# Mutating a nanobody against a Myxococcota plasmid stabilization system protein

The target is a plasmid stabilization system protein from Myxococcota, or possibly one domain of it. The site is a mostly helical surface where hydrophobic side chains sit among arginines and glutamates. Every structure and outcome here is computed, and none is measured.

Target sequence: MQLELTLRARAEAMEATAWYLEEGELELGLRFAKELKRTFERIVANPFAWTELGSGVRRALVRGFPYAVLYAVEAERIEVFAIMHQRRHPDQWKR

Starting nanobody (VHH): DVQLVESGGGLVQPGGSLRLSCAASESLAGIKVVAWYRQGPGEQRELVAVIATQNVTLYADSVKGRFTISRDNAKNMVYLLMSNLRPEDTAVYYCNRLYRDPWGQGTQVTVSS

The two are predicted to dock like this:
């Protein structure tokens, strides 16, 4: 089962990584990118491990960072449609 | 606090080119990502092109190879060069950070014979 990111989710990952590179130097940005990748790997390994938020939407936390990966499991793939800072309203990805 | 103002839209024939401009009210150097979006009649606003620092870019599949986003931090400008335009590219185009309220007025692009 393959994991795919929407264009929006890819852009959000870029923004978050760029933010950590600027605020916390190169090492923090690289650590965020690595932990984000690990989060995708955990989702692929067990797509139903995280609690459904409704309407087929699931949320996996990026360990050590205040970000969550929002995804859905489709017939033959996993679609990541948002990567959001946890202080934002859970429904902001719908806008 | 940062305002982004779109301009450069217009009427163009299919196959034509147009360059949209996005002027920032403050320094772009502090803005990690800027994107162009478009909204056709009765449609939701969709992401078209994204640029981060140092020419890291992303594009919607529908515009790859035809549109080029660029940024000039010294001029506080972001551009969208649109080539080989098609009627389905007709929309109001917006420039913004990633989905931040408020949105600008946008600039109309109309591709018609």
């Amino acid at each position: 089962m393959q994991l795919e990111l929407t264009l929006r989710a890819r852009a959000e990952a870029m923004e978050a990584t760029a933010w950590y590179l600027e605020e916390g130097e190169l090492e923090l940005g690289l650590r965020f990118a690595k932990e984000l990748k690990r989060t995708f790997e955990r989702i692929v390994a067990n797509p139903f491990a995280w609690t459904e938020l409704g309407s087929g939407v699931r949320r996996a936390l990026v360990r050590g960072f205040p970000y969550a990966v929002l995804y859905a499991v489709e017939a033959e793939r996993i679609e990541v449609f948002a990567i959001m800072h946890q202080r934002r309203h859970p429904d902001q990805w719908k806008r | 606090d940062v305002q982004l103002v779109e301009s450069g839209g217009g009427l163009v024939q299919p196959g034509g080119s147009l360059r949209l401009s996005c002027a920032a009210s403050e320094s772009l150097a502090g803005i990690k990502v800027v994107a162009w979006y478009r909204q056709g009649p009765g449609e939701q606003r969709e992401l078209v092109a994204v640029i981060a620092t140092q020419n890291v870019t992303l594009y919607a599949d529908s515009v790859k190879g035809r549109f080029t986003i660029s940024r000039d931090n010294a001029k506080n400008m972001v551009y969208l060069l649109m080539s080989n335009l098609r009627p389905e590219d007709t929309a109001v185009y917006y420039c913004n950070r990633l989905y931040r309220d408020p949105w600008g007025q946008g600039t109309q692009v109309t591709v018609s014979s």

Numbering runs sequentially along each chain, without an antibody numbering scheme. At the start, the binder's CDR1 lies against target Glu15, Ala18, Trp19 and Glu22. CDR2 covers target Leu7, Arg10, Ala11 and Met14, while CDR3 meets target Arg8, Ala11, Glu12 and Glu15. Each trial mutates the best design so far and is compared with it, and only improvements carry forward.

## Trial 1: p.Val56Gln, p.Tyr59Ala and p.Tyr99Glu

Together, these mutations are predicted to reduce affinity sharply. Beforehand, binder Val56 rests on target Met14, Tyr59 grazes target Leu7, and Tyr99 lies against target Arg8. The variant cannot be placed reliably, so lost packing is only a possible cause.

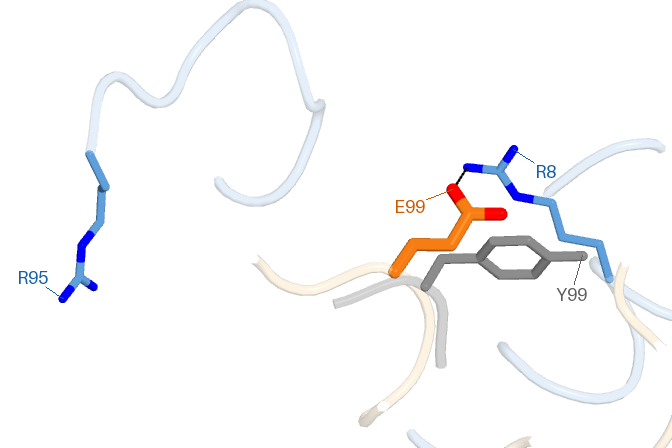
Binder p.Tyr99Glu is shown with target Arg8 and Arg95, the old side chain gray, the new one orange and target residues blue. Throughout, dashed lines are the polar contacts of just the one model drawn; the text goes by what most predictions agree on, which may be fewer bonds.

## Trial 2: p.Leu98Met, p.Arg100Lys and p.Asp101Glu

With these CDR3 mutations, predicted binding suffers badly. Binder Leu98 originally fits against target Ala11, Glu12 and Glu15, Arg100 forms a salt bridge to target Glu15, and Asp101 has no stable partner. The swaps preserve charge, suggesting that shape matters, but their new contacts are uncertain.

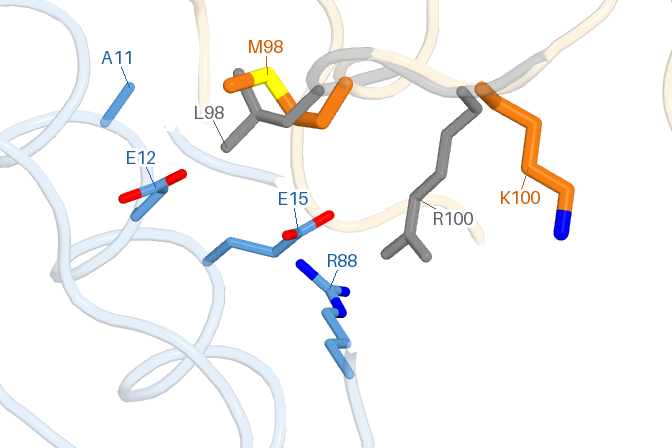
Binder p.Leu98Met and p.Arg100Lys are overlaid on the earlier pose beside target Ala11, Glu12, Glu15 and Arg88.

## Trial 3: p.Tyr59Gln and p.Arg100Gly

This pair is expected to make the binder less sticky toward the target. Glycine cannot replace binder Arg100's bridge to target Glu15 and may loosen CDR3, whereas Tyr59 has little contact to lose. No dependable pose emerges, and neither mutation is isolated.

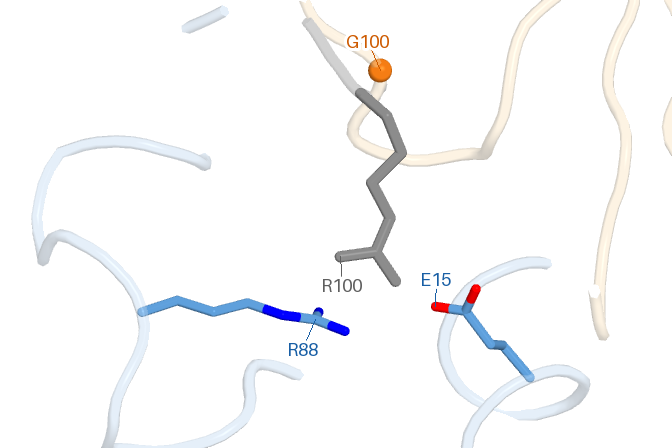
Binder p.Arg100Gly appears with target Glu15 and Arg88.

## Trial 4: p.Ala29Ser and p.Tyr99Asn

With these two mutations, predicted binding goes down. Binder Ala29 in CDR1 has no consistent contact, so losing Tyr99's ring against target Arg8 seems the likelier cause, although the variant's placement is unresolved.

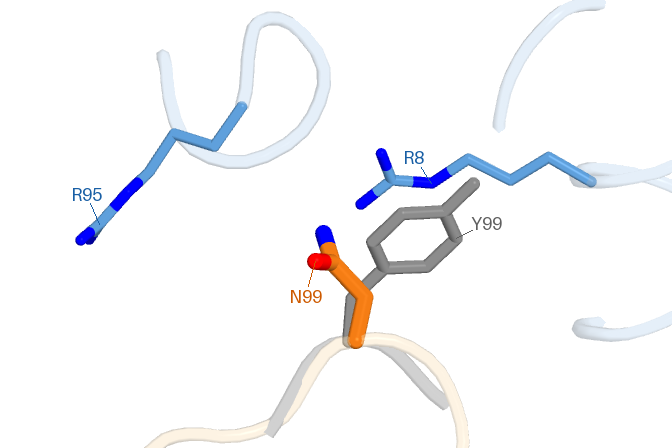
Binder p.Tyr99Asn is superimposed on the earlier pose with target Arg8 and Arg95.

## Trial 5: p.Leu98Gly

In the modelled complex, p.Leu98Gly is a strongly affinity-reducing change. It deletes the side chain covering target Ala11, Glu12 and Glu15. There is no trustworthy new pose, but a gap at the interface and a floppier loop are both plausible.

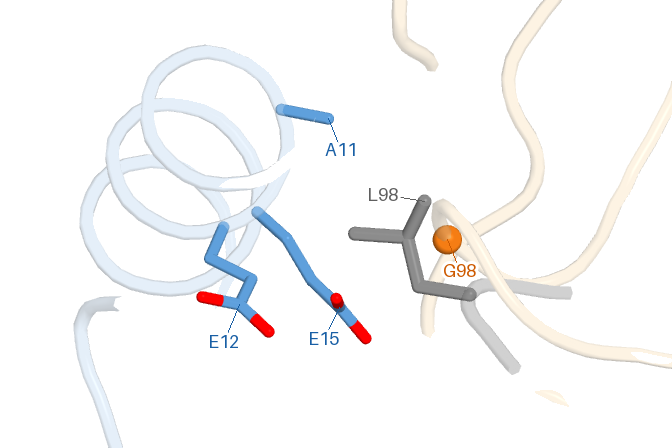
Binder p.Leu98Gly is drawn with target Ala11, Glu12 and Glu15.

## Trial 6: p.Arg100Tyr

As for p.Arg100Tyr, computed binding suffers greatly. Tyrosine removes a positive charge near target Arg88, but also gives up the salt bridge to target Glu15. That loss, or the ring's bulk, may outweigh any relief from repulsion, though the new geometry is uncertain.

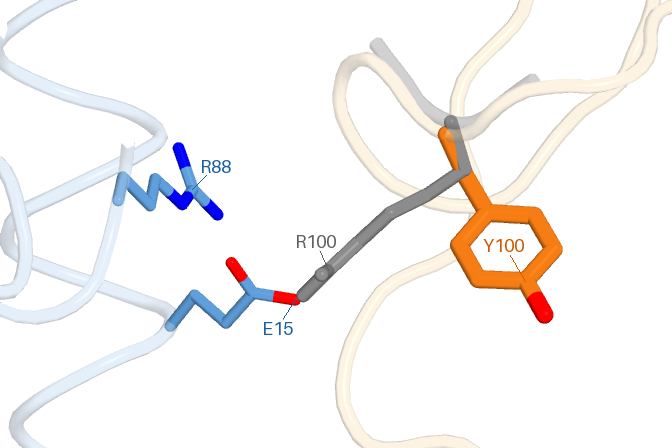
Binder p.Arg100Tyr is shown with target Glu15 and Arg88.

## Trial 7: p.Lys32Met, p.Val33Tyr and p.Val56Ile

These mutations render the modelled binder far less sticky. Binder Lys32 lies along target Ala18 and Trp19 and pairs with target Glu22, using a charge methionine lacks. Binder Val33 and Val56, against target Glu15 and Met14 respectively, both become larger. Without a reliable pose, charge loss and crowding both remain possible.

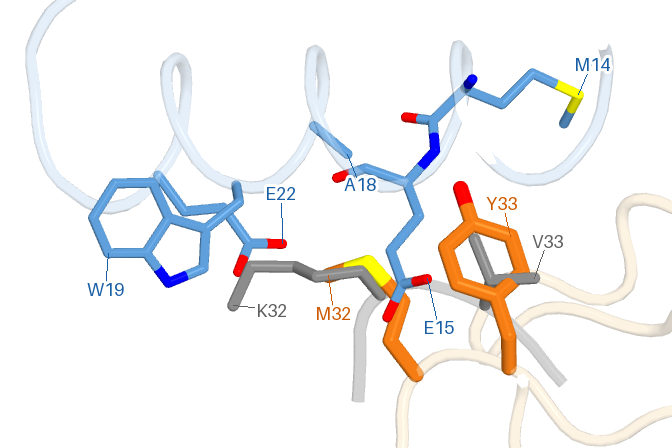
Binder p.Lys32Met and p.Val33Tyr appear with target Met14, Glu15, Ala18, Trp19 and Glu22.

## Trial 8: p.Leu58Asp

With p.Leu58Asp, predicted binding goes up. The CDR2 leucine touches target Leu7, Arg10, Ala11 and Met14. Aspartate gives up only Ala11 and adds a salt bridge to Arg10, while binder Val50 gains packing against target Met14. Matching the arginine's charge probably explains the gain, and Asp58 carries forward.

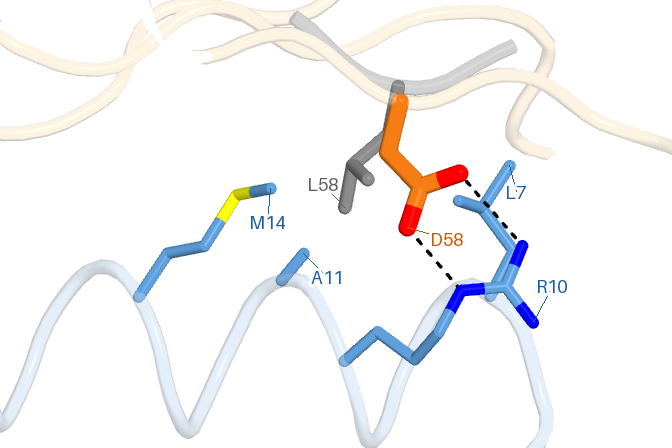
Binder p.Leu58Asp is drawn with target Leu7, Arg10, Ala11 and Met14.

## Trial 9: p.Tyr99Asn

On its own, p.Tyr99Asn is predicted to lower affinity. Tyrosine lies against target Arg8, whereas asparagine finds no lasting contact. An aromatic ring offers arginine a broad surface, and the short, neutral amide probably cannot reach it well.

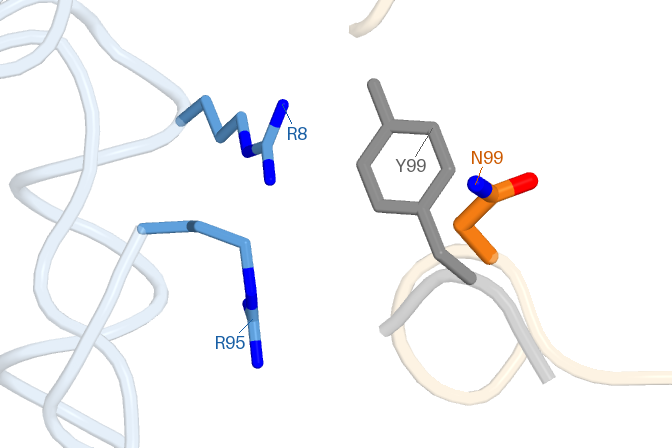
Binder p.Tyr99Asn is shown with target Arg8 and Arg95.

## Trial 10: p.Leu98Asn and p.Tyr99Asp

For this pair, modelled binding suffers. Binder Asn98 hydrogen-bonds to target Glu15 but loses leucine's contacts with target Ala11 and Glu12. Binder Asp99 only skims target Arg8 and Arg95, and Asp58 stops packing against target Met14. The new hydrogen bond apparently cannot repay the lost packing.

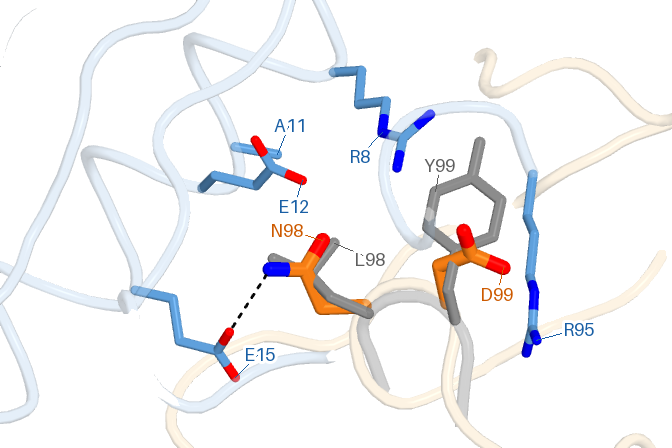
Binder p.Leu98Asn and p.Tyr99Asp appear with target Arg8, Ala11, Glu12, Glu15 and Arg95.

## Trial 11: p.Thr53Ser and p.Val56Ile

These CDR2 mutations are predicted to make the binder stickier. Binder Thr53 only brushes target Ala18, while Ser53 hydrogen-bonds to target Glu22. Ile56 keeps valine's contact with target Met14, although binder Asp58 loses its own. Binder Lys32 also gains a salt bridge to target Glu23. Better pairing with the glutamates may be responsible, and both mutations are kept.

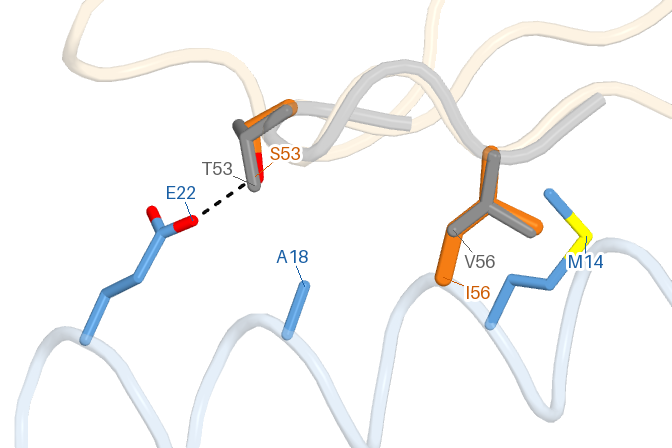
Binder p.Thr53Ser and p.Val56Ile are drawn with target Met14, Ala18 and Glu22.

## Trial 12: p.Ala29Arg, p.Ala52Ser and p.Tyr59Phe

With this trio, computed binding rises, and all three carry forward. Their own contacts do not explain it: binder position 29 still grazes target Glu22, 52 still rests on target Met14, and 59 still skims target Leu7 and Arg10. Binder Asp58 regains target Met14, perhaps reflecting a subtle change in fit.

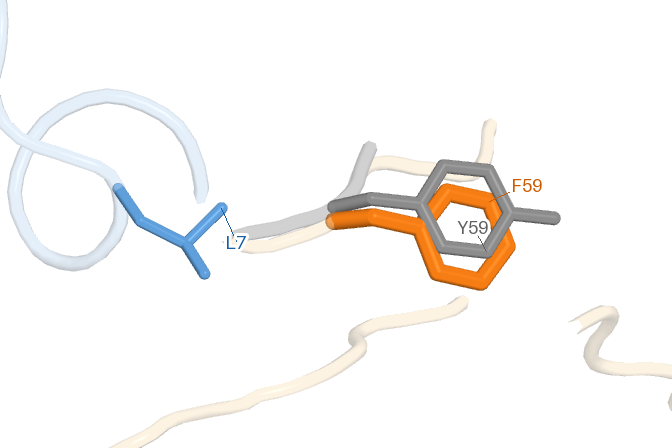
Binder p.Tyr59Phe is shown with target Leu7.

## Trial 13: p.Gly30Ser, p.Thr57Pro and p.Tyr99Glu

This variant is predicted to be affinity-neutral and is not kept. Binder Glu99 trades tyrosine's packing against target Arg8 for a salt bridge, possibly an even exchange. Binder position 30 stays unengaged, Pro57 loses a faint touch on target Met14, and Phe59 gains a backbone hydrogen bond to target Arg10.

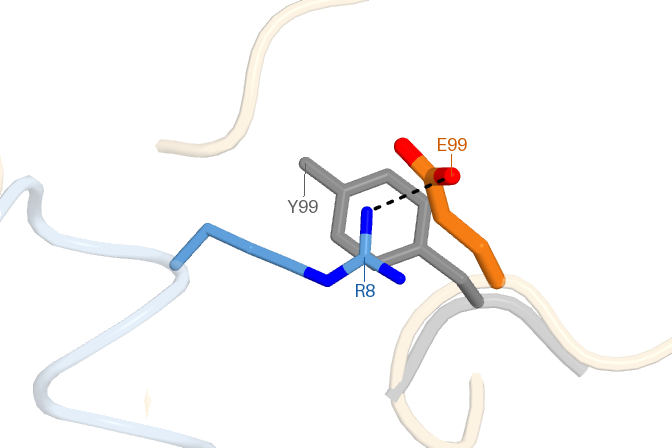
Binder p.Tyr99Glu appears with target Arg8.

## Trial 14: p.Gly30Ser and p.Asn55Gly

With these mutations, predicted binding is essentially unaffected, and neither is retained. Neither binder position holds a contact with the target before or after, which probably explains the tolerance.

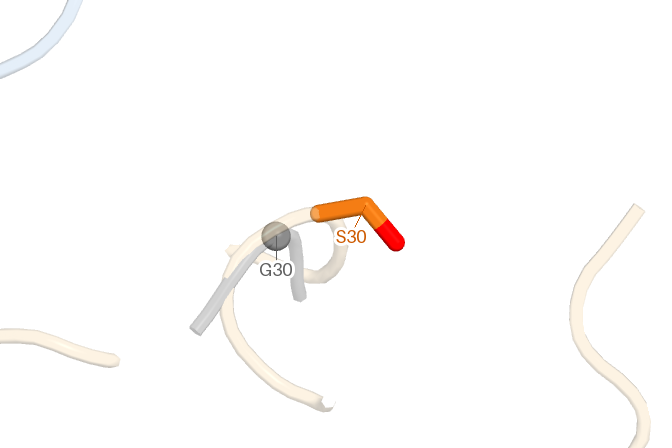
Binder p.Gly30Ser is shown with no target residue near enough to draw.

## Trial 15: p.Asp58Arg and p.Arg100Ser

This pair leaves the modelled binder much less sticky. Arg58 replaces the acidic partner of target Arg10 with a like charge. Binder Arg100 no longer has a stable contact in the best design so far, so the charge reversal is the likelier cause, though the variant cannot be positioned with confidence.

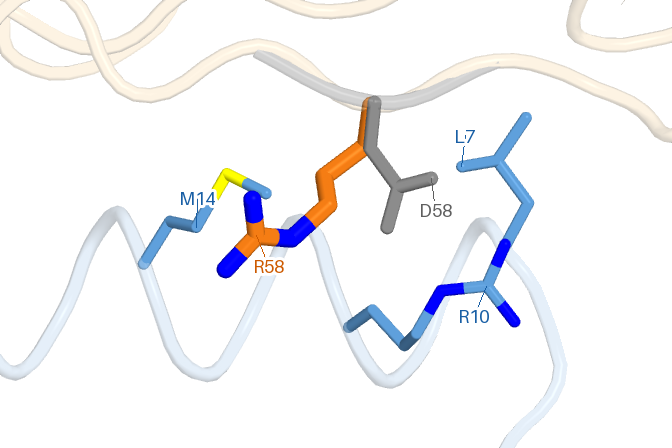
Binder p.Asp58Arg is overlaid on the earlier pose with target Leu7, Arg10 and Met14.

## Trial 16: p.Lys32Ser and p.Ser52Thr

With these two, expected binding falls. Binder Lys32 spans target Glu15, Ala18, Trp19, Glu22 and Glu23, forming salt bridges with the last two. Serine manages only Glu15 packing and a hydrogen bond to Glu22. Binder Thr52 still meets target Met14, but Val33 loses that contact, and Gln54 loses its hydrogen bond to target Glu22. Lysine's reach and charge are probably missed.

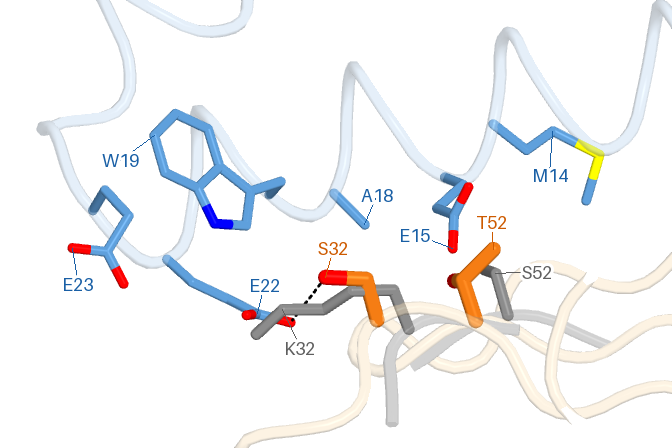
Binder p.Lys32Ser and p.Ser52Thr appear with target Met14, Glu15, Ala18, Trp19, Glu22 and Glu23.

## Trial 17: p.Arg29Lys, p.Thr57Met and p.Arg100Lys

This combination is computed to be affinity-neutral and is not adopted. Binder positions 29 and 57 keep their glancing contacts with target Glu22 and Met14 respectively. Position 100 remains without a regular partner, so little appears to be at stake.

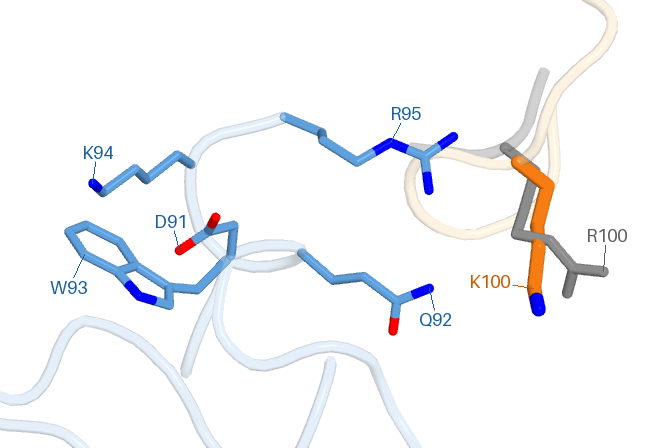
Binder p.Arg100Lys is drawn with target Asp91, Gln92, Trp93, Lys94 and Arg95.

## Trial 18: p.Ser53Thr, p.Asp58Leu and p.Tyr99Asn

With these three, predicted binding suffers heavily. Binder Thr53 keeps the hydrogen bond to target Glu22, but Leu58 trades the bridge to target Arg10 for contact with target Ala11. Asn99 leaves target Arg8 and merely brushes target Gln92 and Arg95. Binder Lys32 and Val33 also lose packing, suggesting that several losses add up.

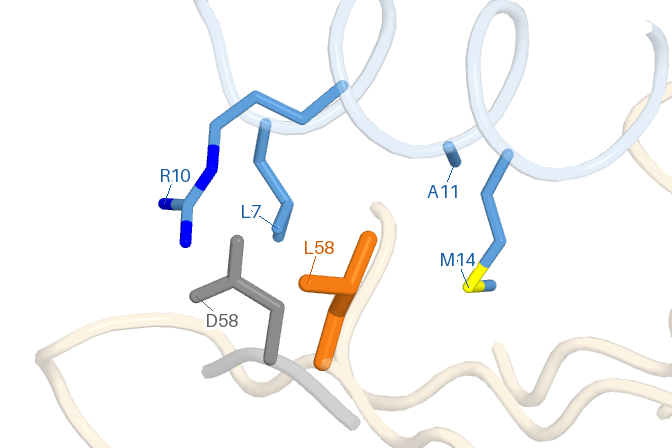
Binder p.Asp58Leu is shown with target Leu7, Arg10, Ala11 and Met14.

## Trial 19: p.Asp58Ile, p.Leu98Ala and p.Asp101Gly

These mutations are expected to make the binder far less sticky. Ile58 cannot form a salt bridge with target Arg10, and Ala98 offers less surface to target Ala11, Glu12 and Glu15. Binder Asp101 only grazes target Arg95 beforehand. The first two seem the likelier causes, but no reliable pose confirms this.

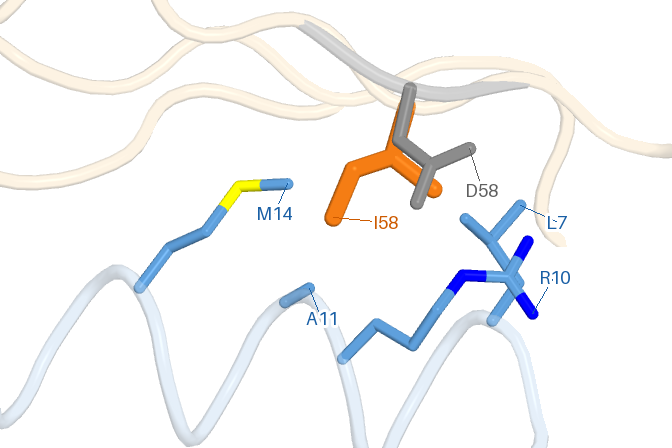
Binder p.Asp58Ile is superimposed on the earlier pose with target Leu7, Arg10, Ala11 and Met14.

## The final design and what this target wants

The best design overall comes from trial 12 and is predicted to bind far better than the start, with a confidently modelled interface. It carries p.Ala29Arg, p.Ala52Ser, p.Thr53Ser, p.Val56Ile, p.Leu58Asp and p.Tyr59Phe, of which only p.Leu58Asp is tested alone.

Final sequence: DVQLVESGGGLVQPGGSLRLSCAASESLRGIKVVAWYRQGPGEQRELVAVISSQNITDFADSVKGRFTISRDNAKNMVYLLMSNLRPEDTAVYYCNRLYRDPWGQGTQVTVSS

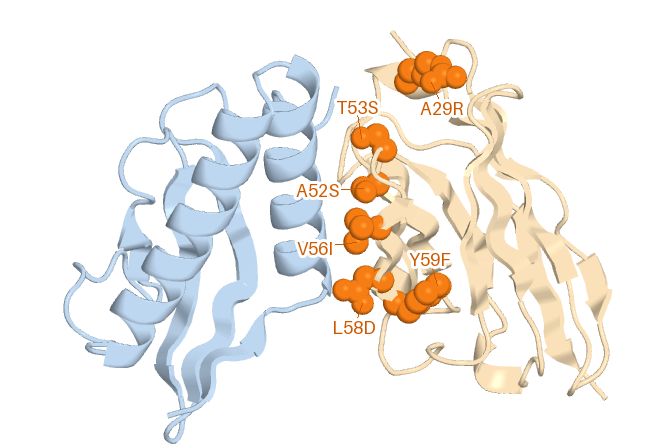
The whole final complex shows the target in pale blue, the binder in pale orange and side chains that differ from the start as orange spheres.

The predictions favor complementary charges at both ends of the site: an aspartate at binder position 58 for target Arg10, and a long, positive lysine at 32 for target Glu22 and Glu23. Binder Ser53 and Gln54 add hydrogen bonds to target Glu22.

Between those ends they favor mostly hydrophobic packing, with binder Leu98 over target Ala11, Glu12 and Glu15, and binder Val33, Val50, Ser52 and Ile56 around target Met14. The binder's framework Leu47 covers target Leu7 and Arg8. Position 99 appears to need enough reach to engage target Arg8, which tyrosine provides and glutamate may match.

The predictions argue against hydrophobic or positive residues at binder position 58, small or polar ones at 98, short ones at 99, and losing the charge at 32. Positions 30, 55 and 57 look tolerant. Binder Arg100 matters at the start but later loses its salt bridge, so check its contacts in the design at hand before changing it.